# Side-chain swaps in a minibinder against an OmpA-like domain

The target is an OmpA-like domain-containing protein from Nitrospinota, possibly a single domain of it.

Target sequence: MKIEGHTDNAPIRTAHFPSNWELSASRAAEVARMLVTAGFPGEKLSIEGFAQYRPKIPNDSPQSRAVNRRIETVYQRGSVRKNMIDILRR

Starting binder sequence: QPDDFYPSLNYPPNGELDEDEVMLAFAKNLLSSEAFSILAREYKDPDVLELLEFFARALKELAERAKDPEVAADLRSLRREVRAILEAMRQ

The predicted pose of the binder on its target:
């Protein structure tokens, strides 16, 4: 299972987070750590940070920026998932 | 590679994440996904089974520790949904 961190387009520069790259990666890592602490097998987890560069919707309002501030969970299983994608597209 | 489903958690600008809120939001978003439901019910995917078993345990423990009765009730309700899917996968 892959945990993806995303930010809005607001610039960030703090002592802990020099950019949205560090912020998005750290948020994904936070979630991964919470899952492992709760008993999820850590060897089945990976994390990625995408900063502001994969918005779900355009960053045009406070509401849309809130939508873009997110953690996504990606679950993939080889050929089975390819078949599921084809079914869902119908 | 295209992703099959995207359960998501939105977070506030200040960045504080509460474990109870994270688990509740993740489970709600995952259970609302049609792609996840098909992977669980039709394909009986073993990694989806493991994830559901994890959430059933985690939601039980969080509901037992929750100080707010409304949060505890929501966590128990969500755990019932998770267990219903687990039972369907056993047929």
């Amino acid at each position: 299972m892959k945990i993806e961190g995303h930010t809005d387009n607001a610039p960030i520069r703090t002592a802990h987070f020099p950019s949205n790259w560090e912020l998005s990666a750290s948020r994904a890592a936070e979630v991964a750590r919470m899952l492992v602490t709760a008993g999820f097998p850590g060897e089945k987890l990976s994390i990625e940070g995408f900063a502001q560069y994969r918005p779900k919707i355009p960053n045009d309002s406070p509401q849309s920026r809130a939508v873009n501030r997110r953690i996504e969970t990606v679950y993939q299983r080889g050929s089975v998932r390819k078949n599921m994608i084809d079914i869902l597209r119908r | 590679q295209p992703d099959d489903f995207y359960p998501s958690l939105n977070y506030p600008p200040n960045g504080e994440l509460d474990e109870d809120e994270v688990m509740l939001a993740f489970a709600k978003n995952l259970l609302s996904s049609e792609a996840f439901s098909i992977l669980a019910r039709e394909y009986k995917d073993p990694d989806v089974l493991e994830l559901l078993e994890f959430f059933a345990r985690a939601l039980k423990e969080l509901a037992e520790r929750a100080k707010d009765p409304e949060v505890a009730a929501d966590l128990r309700s969500l755990r019932r949904e998770v267990r219903a899917i687990l039972e369907a996968m056993r047929q």

The structures and binding effects described here may be plausible, but all are computed and none has been measured.

1. The first step puts tyrosine in place of Asp4, in the binder's N-terminal loop, and predicted affinity is essentially unchanged. Neither version finds a reliable position on the target, so no contact can be assigned to the acid or the aromatic ring. The starting design remains the baseline, the best design so far.

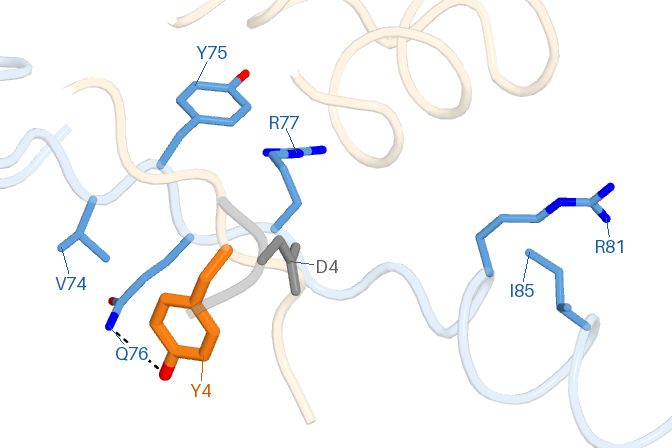
Tyrosine in place of Asp4 near target Val74, Tyr75, Gln76 and Arg77, with the old side chain gray, the new one orange and target residues blue. Dashes in these pictures mark polar contacts in a single prediction; the text counts only contacts that most of the models share.

2. With arginine in place of Tyr11, a binder loop residue, predicted affinity is lower. The docking is uncertain before and after, so contacts cannot explain the cost of trading a ring for a flexible, positive side chain. Tyr11 stays.

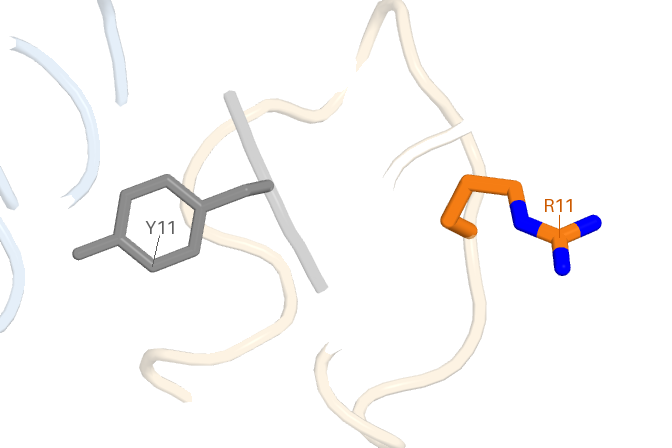
Arginine in place of Tyr11, with the old binder overlaid on the new pose and no target residue near enough to draw.

3. Methionine in place of Glu19, in the binder's first helix, leaves predicted affinity about level. The swap replaces a charge with a nonpolar chain, but the binder's placement is still unresolved. The baseline stands.

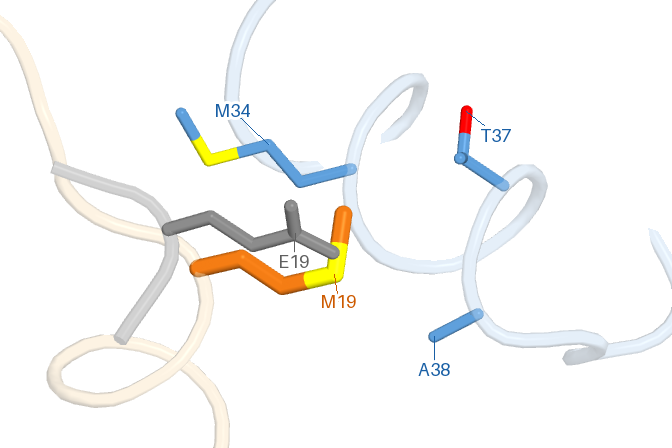
Methionine in place of Glu19, with target Met34, Thr37 and Ala38.

4. Lysine in place of Phe5, in the binder's N-terminal loop, makes no appreciable difference to predicted affinity. With neither design convincingly docked, the tie says little about whether the position suits a ring or a charge. Phe5 is retained.

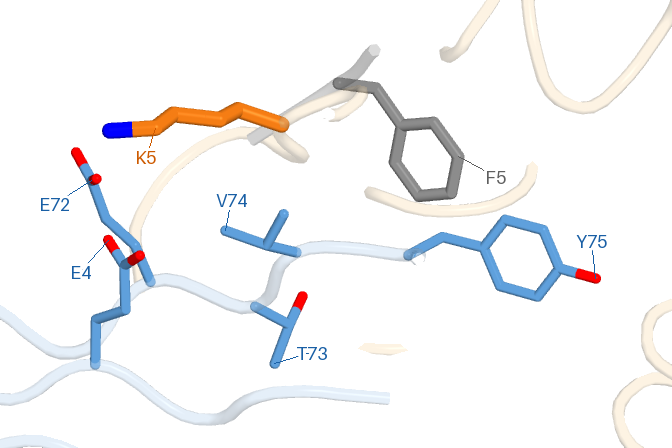
Lysine in place of Phe5, with target Glu4, Glu72, Thr73, Val74 and Tyr75.

5. For phenylalanine in place of Leu17, in the loop before the binder's first helix, predicted affinity is much the same. The side chain grows while staying hydrophobic, and there is again no trustworthy interface to interpret. The swap is not adopted.

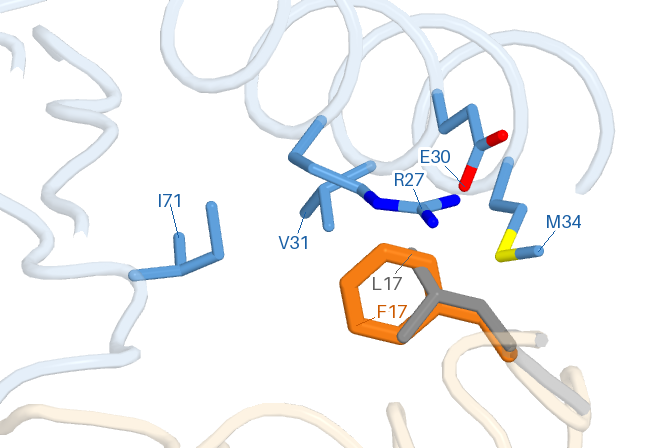
Phenylalanine in place of Leu17, with target Arg27, Glu30, Val31, Met34 and Ile71.

6. Arginine in place of Tyr6, in the binder's N-terminal loop, gives higher predicted affinity. The tyrosine design has no dependable placement, whereas this one docks in a defined way. Arg6 forms salt bridges with Glu4 and Glu72 on the target's strands and lies against Val74. Its positive tip complements the acidic pair as a neutral tyrosine cannot, which probably helps fix the binder in position. This design becomes the baseline.

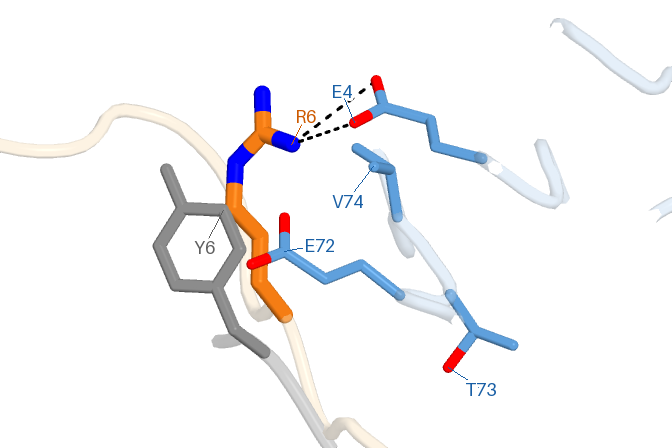
Arginine in place of Tyr6, with target Glu4, Glu72, Thr73 and Val74.

7. Predicted affinity is lower with proline in place of the binder's Tyr11. In the baseline, this loop tyrosine rests against target Arg27, Arg69, Arg70 and Ile71. It also hydrogen-bonds to the backbone of target His6, while its main chain pairs with that of Arg69. With proline, the docking becomes uncertain again. Proline lacks the aromatic ring, the hydroxyl and the backbone NH, and any of these losses could be responsible. Tyr11 is kept.

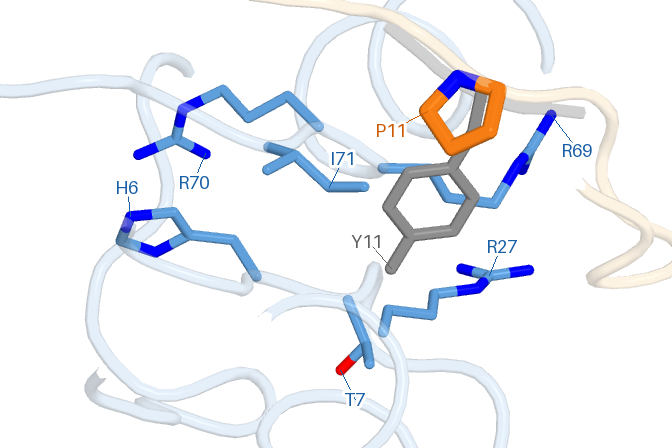
Proline in place of Tyr11, with target His6, Thr7, Arg27, Arg69, Arg70 and Ile71.

8. With glutamate in place of Asp47, in the binder's third helix, predicted affinity is much higher. The aspartate only grazes target Lys44. The glutamate lies against target Gly78 and Val80 and hydrogen-bonds to Ser79 and to the backbone of Ser79 and Val80. Elsewhere, binder Tyr43 gains a hydrogen bond to target Asp86. Ser79 and Val80 begin a helix, where exposed backbone NH groups welcome a carboxylate, and the extra methylene appears to bring the same charge within reach of them. Glu47 joins Arg6 in the baseline.

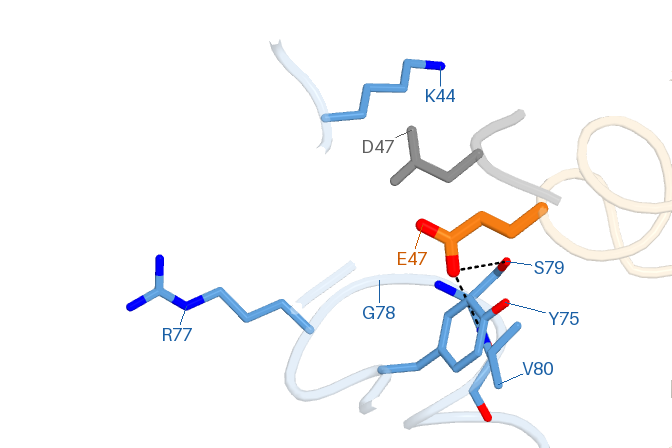
Glutamate in place of Asp47, with target Lys44, Gly78, Ser79 and Val80.

9. Serine in place of Gln1, at the binder's N-terminus, leaves predicted affinity about where it was. The glutamine has no consistent partner, and the serine merely brushes target Leu88. This end of the chain seems too peripheral for an exchange of polar residues to matter. The baseline is unchanged.

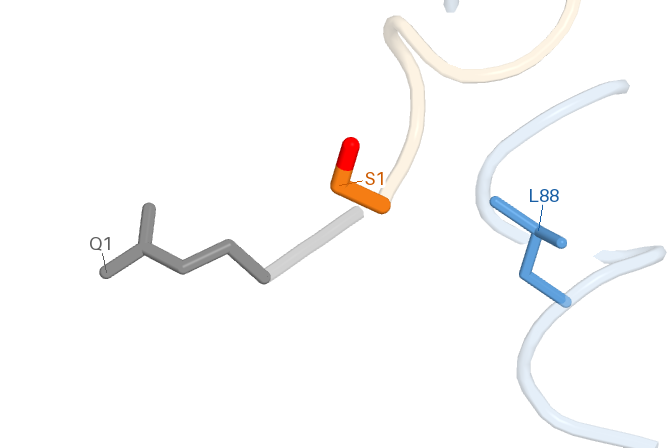
Serine in place of Gln1 near target Leu88, with the old binder overlaid on the new pose.

10. Valine in place of Leu39, in the binder's second helix, gives much lower predicted affinity. Both side chains touch Asn83, Met84 and Ile87 on the target's last helix, so the visible differences lie elsewhere. Binder Phe5 loses target Val80, Leu9 loses Ile71, and Tyr43 loses its hydrogen bond to Asp86. New contacts from binder Pro2 to target Leu88 and from Glu50 to Lys44 do not compensate. Leucine's particular shape probably sets how the two helices meet, and the shorter, β-branched valine may disturb that fit. Leu39 stays.

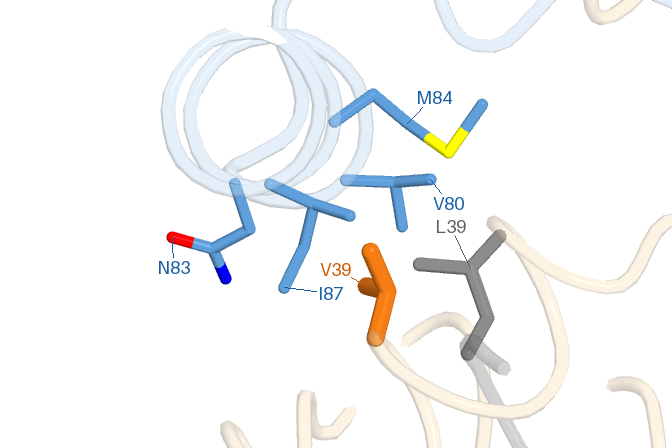
Valine in place of Leu39, with target Val80, Asn83, Met84 and Ile87.

11. Predicted affinity is far lower with methionine in place of Pro7, the loop residue just before the binder's short strand. Methionine keeps the main-chain hydrogen bonding to target Thr73 and the contact with Tyr75, but no longer nestles against Thr73. Binder Phe5 gains a backbone pairing with Tyr75, and Leu51 comes to touch that residue. Meanwhile binder Ser8 leaves target Glu72, and the hydrogen bonds from Tyr43 to Asp86 and from Asp45 to the Val80 backbone disappear. These scattered changes suggest that proline's rigid ring holds the loop in a shape that suits the wider interface. The swap is dropped.

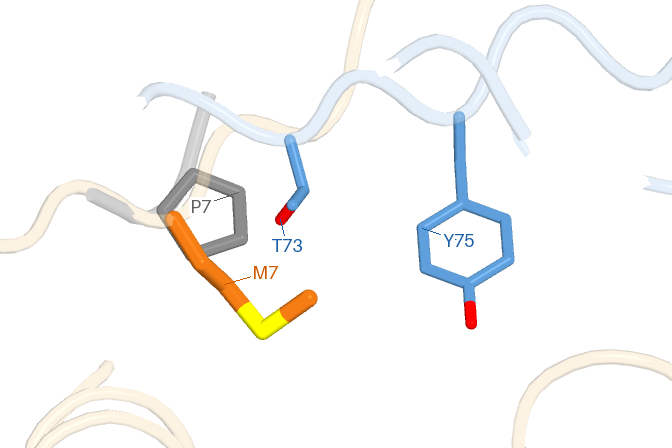
Methionine in place of Pro7, with target Thr73 and Tyr75.

12. Tyrosine in place of Leu9, in the binder's strand, yields higher predicted affinity. The main-chain pairing with target Ile71 persists, although the leucine's side-chain contact with Ile71 is gone. Binder Pro2 gains a contact with target Leu88, and Tyr11 gives up part of its backbone hydrogen bonding to Arg69. These changes do not readily explain the gain. Tyrosine is generally comfortable in strands and might steady this one, but that is conjecture. Tyr9 enters the baseline alongside Arg6 and Glu47.

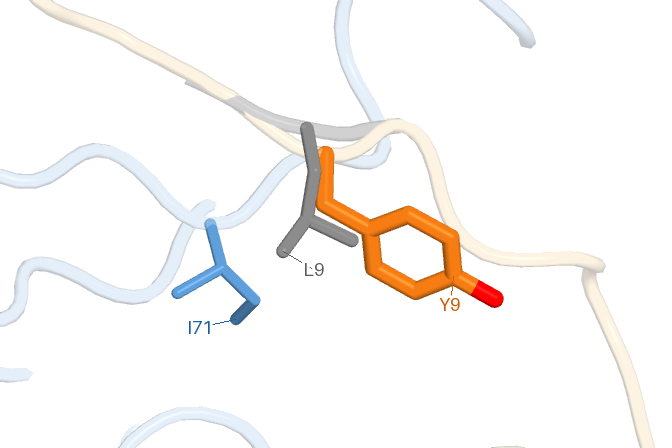
Tyrosine in place of Leu9, with target Ile71.

13. With proline in place of Asn10, also in the binder's strand, predicted affinity is much lower. The asparagine hydrogen-bonds to the backbone of target Ala66, Val67 and Arg69, whereas proline only skims Ala66, Arg69 and Arg70. Binder Arg6, Leu17 and Met23 also lose close contact with target Glu72, Arg27 and Met34, respectively. Binder Phe5 and Pro7 gain contacts with target Tyr75, and Ser8 bonds to Lys56, without making up the difference. The likely cause is the loss of an amide that grips the target's main chain, perhaps compounded by proline's poor fit in a strand. Asn10 remains.

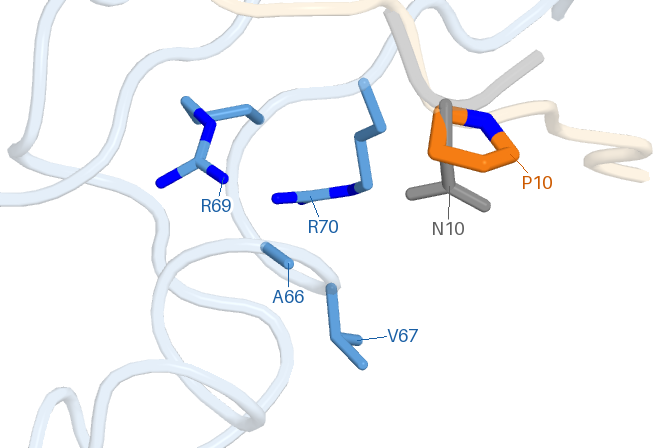
Proline in place of Asn10, with target Ala66, Val67, Arg69 and Arg70.

14. Tryptophan in place of Tyr11, in the loop after the binder's strand, leaves predicted affinity lower. The larger ring still meets target Arg27, Arg69, Arg70 and Ile71, adds contact with His6 and Thr7, and preserves the main-chain pairing with Arg69. The hydrogen bond to the His6 backbone, however, is lost. Arginine, proline and tryptophan all fall short here, which suggests that the site favors a ring of tyrosine's size with a hydroxyl at its tip. The baseline holds.

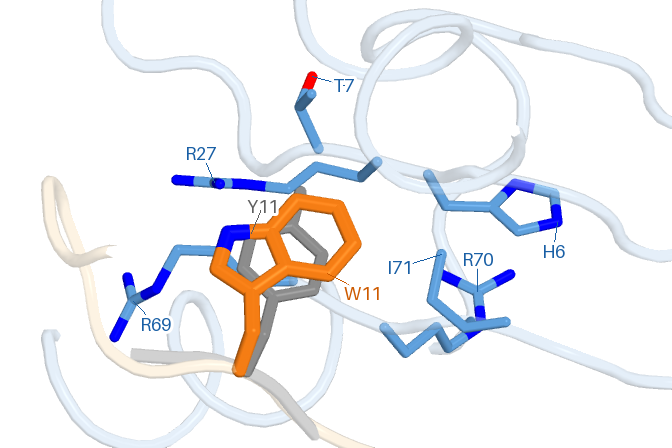
Tryptophan in place of Tyr11, with target His6, Thr7, Arg27, Arg69, Arg70 and Ile71.

15. For valine in place of the binder's loop residue Pro7, predicted affinity is far lower. The main-chain hydrogen bonding to target Thr73 survives, but the neighbors rearrange. Binder Asp4 meets target Gln76, Phe5 pairs with the Tyr75 backbone, and Ser8 hydrogen-bonds to Glu72. At the same time, binder Pro2, Phe5 and Arg6 lose close contact with target Leu88, Met84 and Glu72, respectively. Since both compact valine and long methionine fare badly, proline's restraint on the backbone is a likelier explanation than its size. Pro7 is retained.

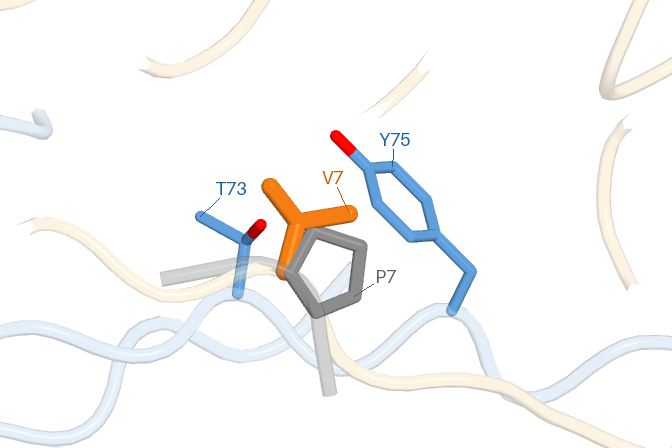
Valine in place of Pro7, with target Thr73 and Tyr75.

16. Tyrosine in place of Leu17, in the loop before the binder's first helix, gives much lower predicted affinity. The leucine sits against Arg27 and Glu30 on a target helix, and with tyrosine the binder no longer docks reliably. A bulkier ring with a polar tip may not fit there. Phenylalanine makes little difference in step 5, but that comparison lacks a defined interface, so it cannot show whether the ring or the hydroxyl is at fault. Leu17 stays.

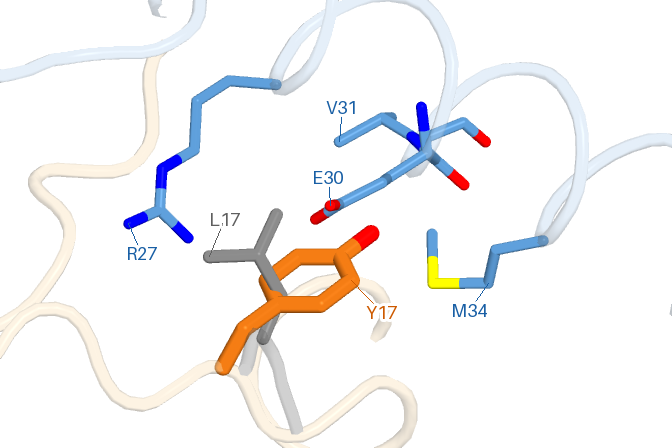
Tyrosine in place of Leu17, with target Arg27, Glu30, Val31 and Met34.

17. Predicted affinity is far lower with tryptophan in place of Leu39, in the binder's second helix. The leucine's partners are target Asn83, Met84 and Ile87, while the tryptophan lies against Tyr75, Gln76 and Arg77 instead. Binder Asp3 and Phe5 gain backbone pairings with target Arg77 and Tyr75, and Asp4 meets Gln76. Binder Pro2, Phe5 and Arg6 lose close contact with target Leu88, Met84 and Glu72. The large ring seems to disrupt the fit against the target's last helix. Together with the valine result, this points to a site closely matched to leucine, and the swap is set aside.

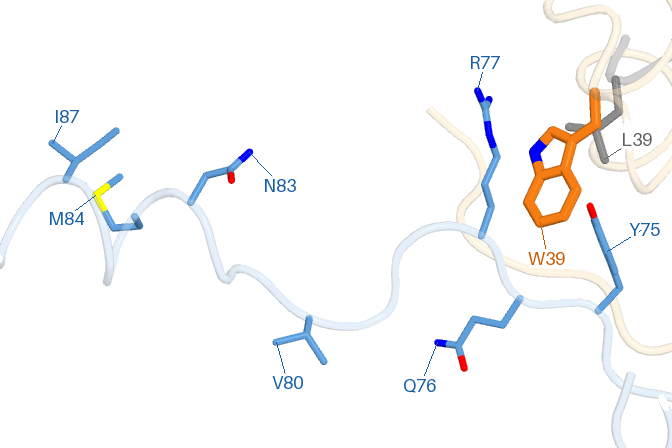
Tryptophan in place of Leu39, with target Tyr75, Gln76, Arg77, Asn83, Met84 and Ile87.

The best design overall is the baseline from step 12, carrying Arg6, Tyr9 and Glu47. Its interface is modelled with confidence, and its predicted affinity is much higher than that of the starting design.

Final binder sequence: QPDDFRPSYNYPPNGELDEDEVMLAFAKNLLSSEAFSILAREYKDPEVLELLEFFARALKELAERAKDPEVAADLRSLRREVRAILEAMRQ

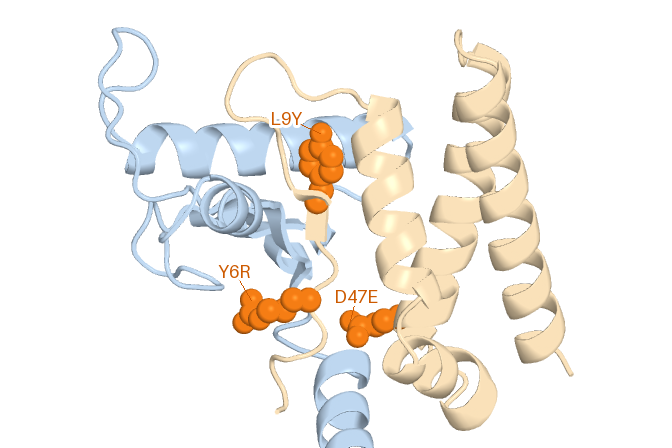
The whole final complex, with the target pale blue, the binder pale orange and the side chains that differ from the start as orange spheres.

The predictions favor a binder that pairs its main chain with the target's Arg69 to Thr73 segment and supports that pairing with specific side chains. Binder position 6 suits a long, positive residue facing target Glu4 and Glu72, and position 7 a rigid proline. Position 9 does better with tyrosine than leucine, for reasons the contacts leave open. Position 10 suits an asparagine that bonds to the backbone around target Ala66 to Arg69, and position 11 a tyrosine that reaches the His6 backbone.

Against the target's helices, the predictions favor leucine at binder position 17, beside Arg27 and Glu30, and at position 39, beside Asn83, Met84 and Ile87. Position 47 calls for an acid long enough to reach the helix start at Ser79 and Val80. The final model also shows binder Val22, Met23, Phe26 and Phe54 covering a hydrophobic surface that includes target Val31, Met34, Leu35 and Phe40, with salt bridges from binder Glu42 to target Arg90 and from Glu50 to Lys44. No swap tests those positions.

The predictions argue against replacing the binder's Pro7 or Tyr11, putting proline at position 10 or tyrosine at 17, and making the side chain at 39 smaller or larger. Several of these swaps create new contacts and still lower predicted affinity, so added contact is a poor guide when it disturbs the existing fit.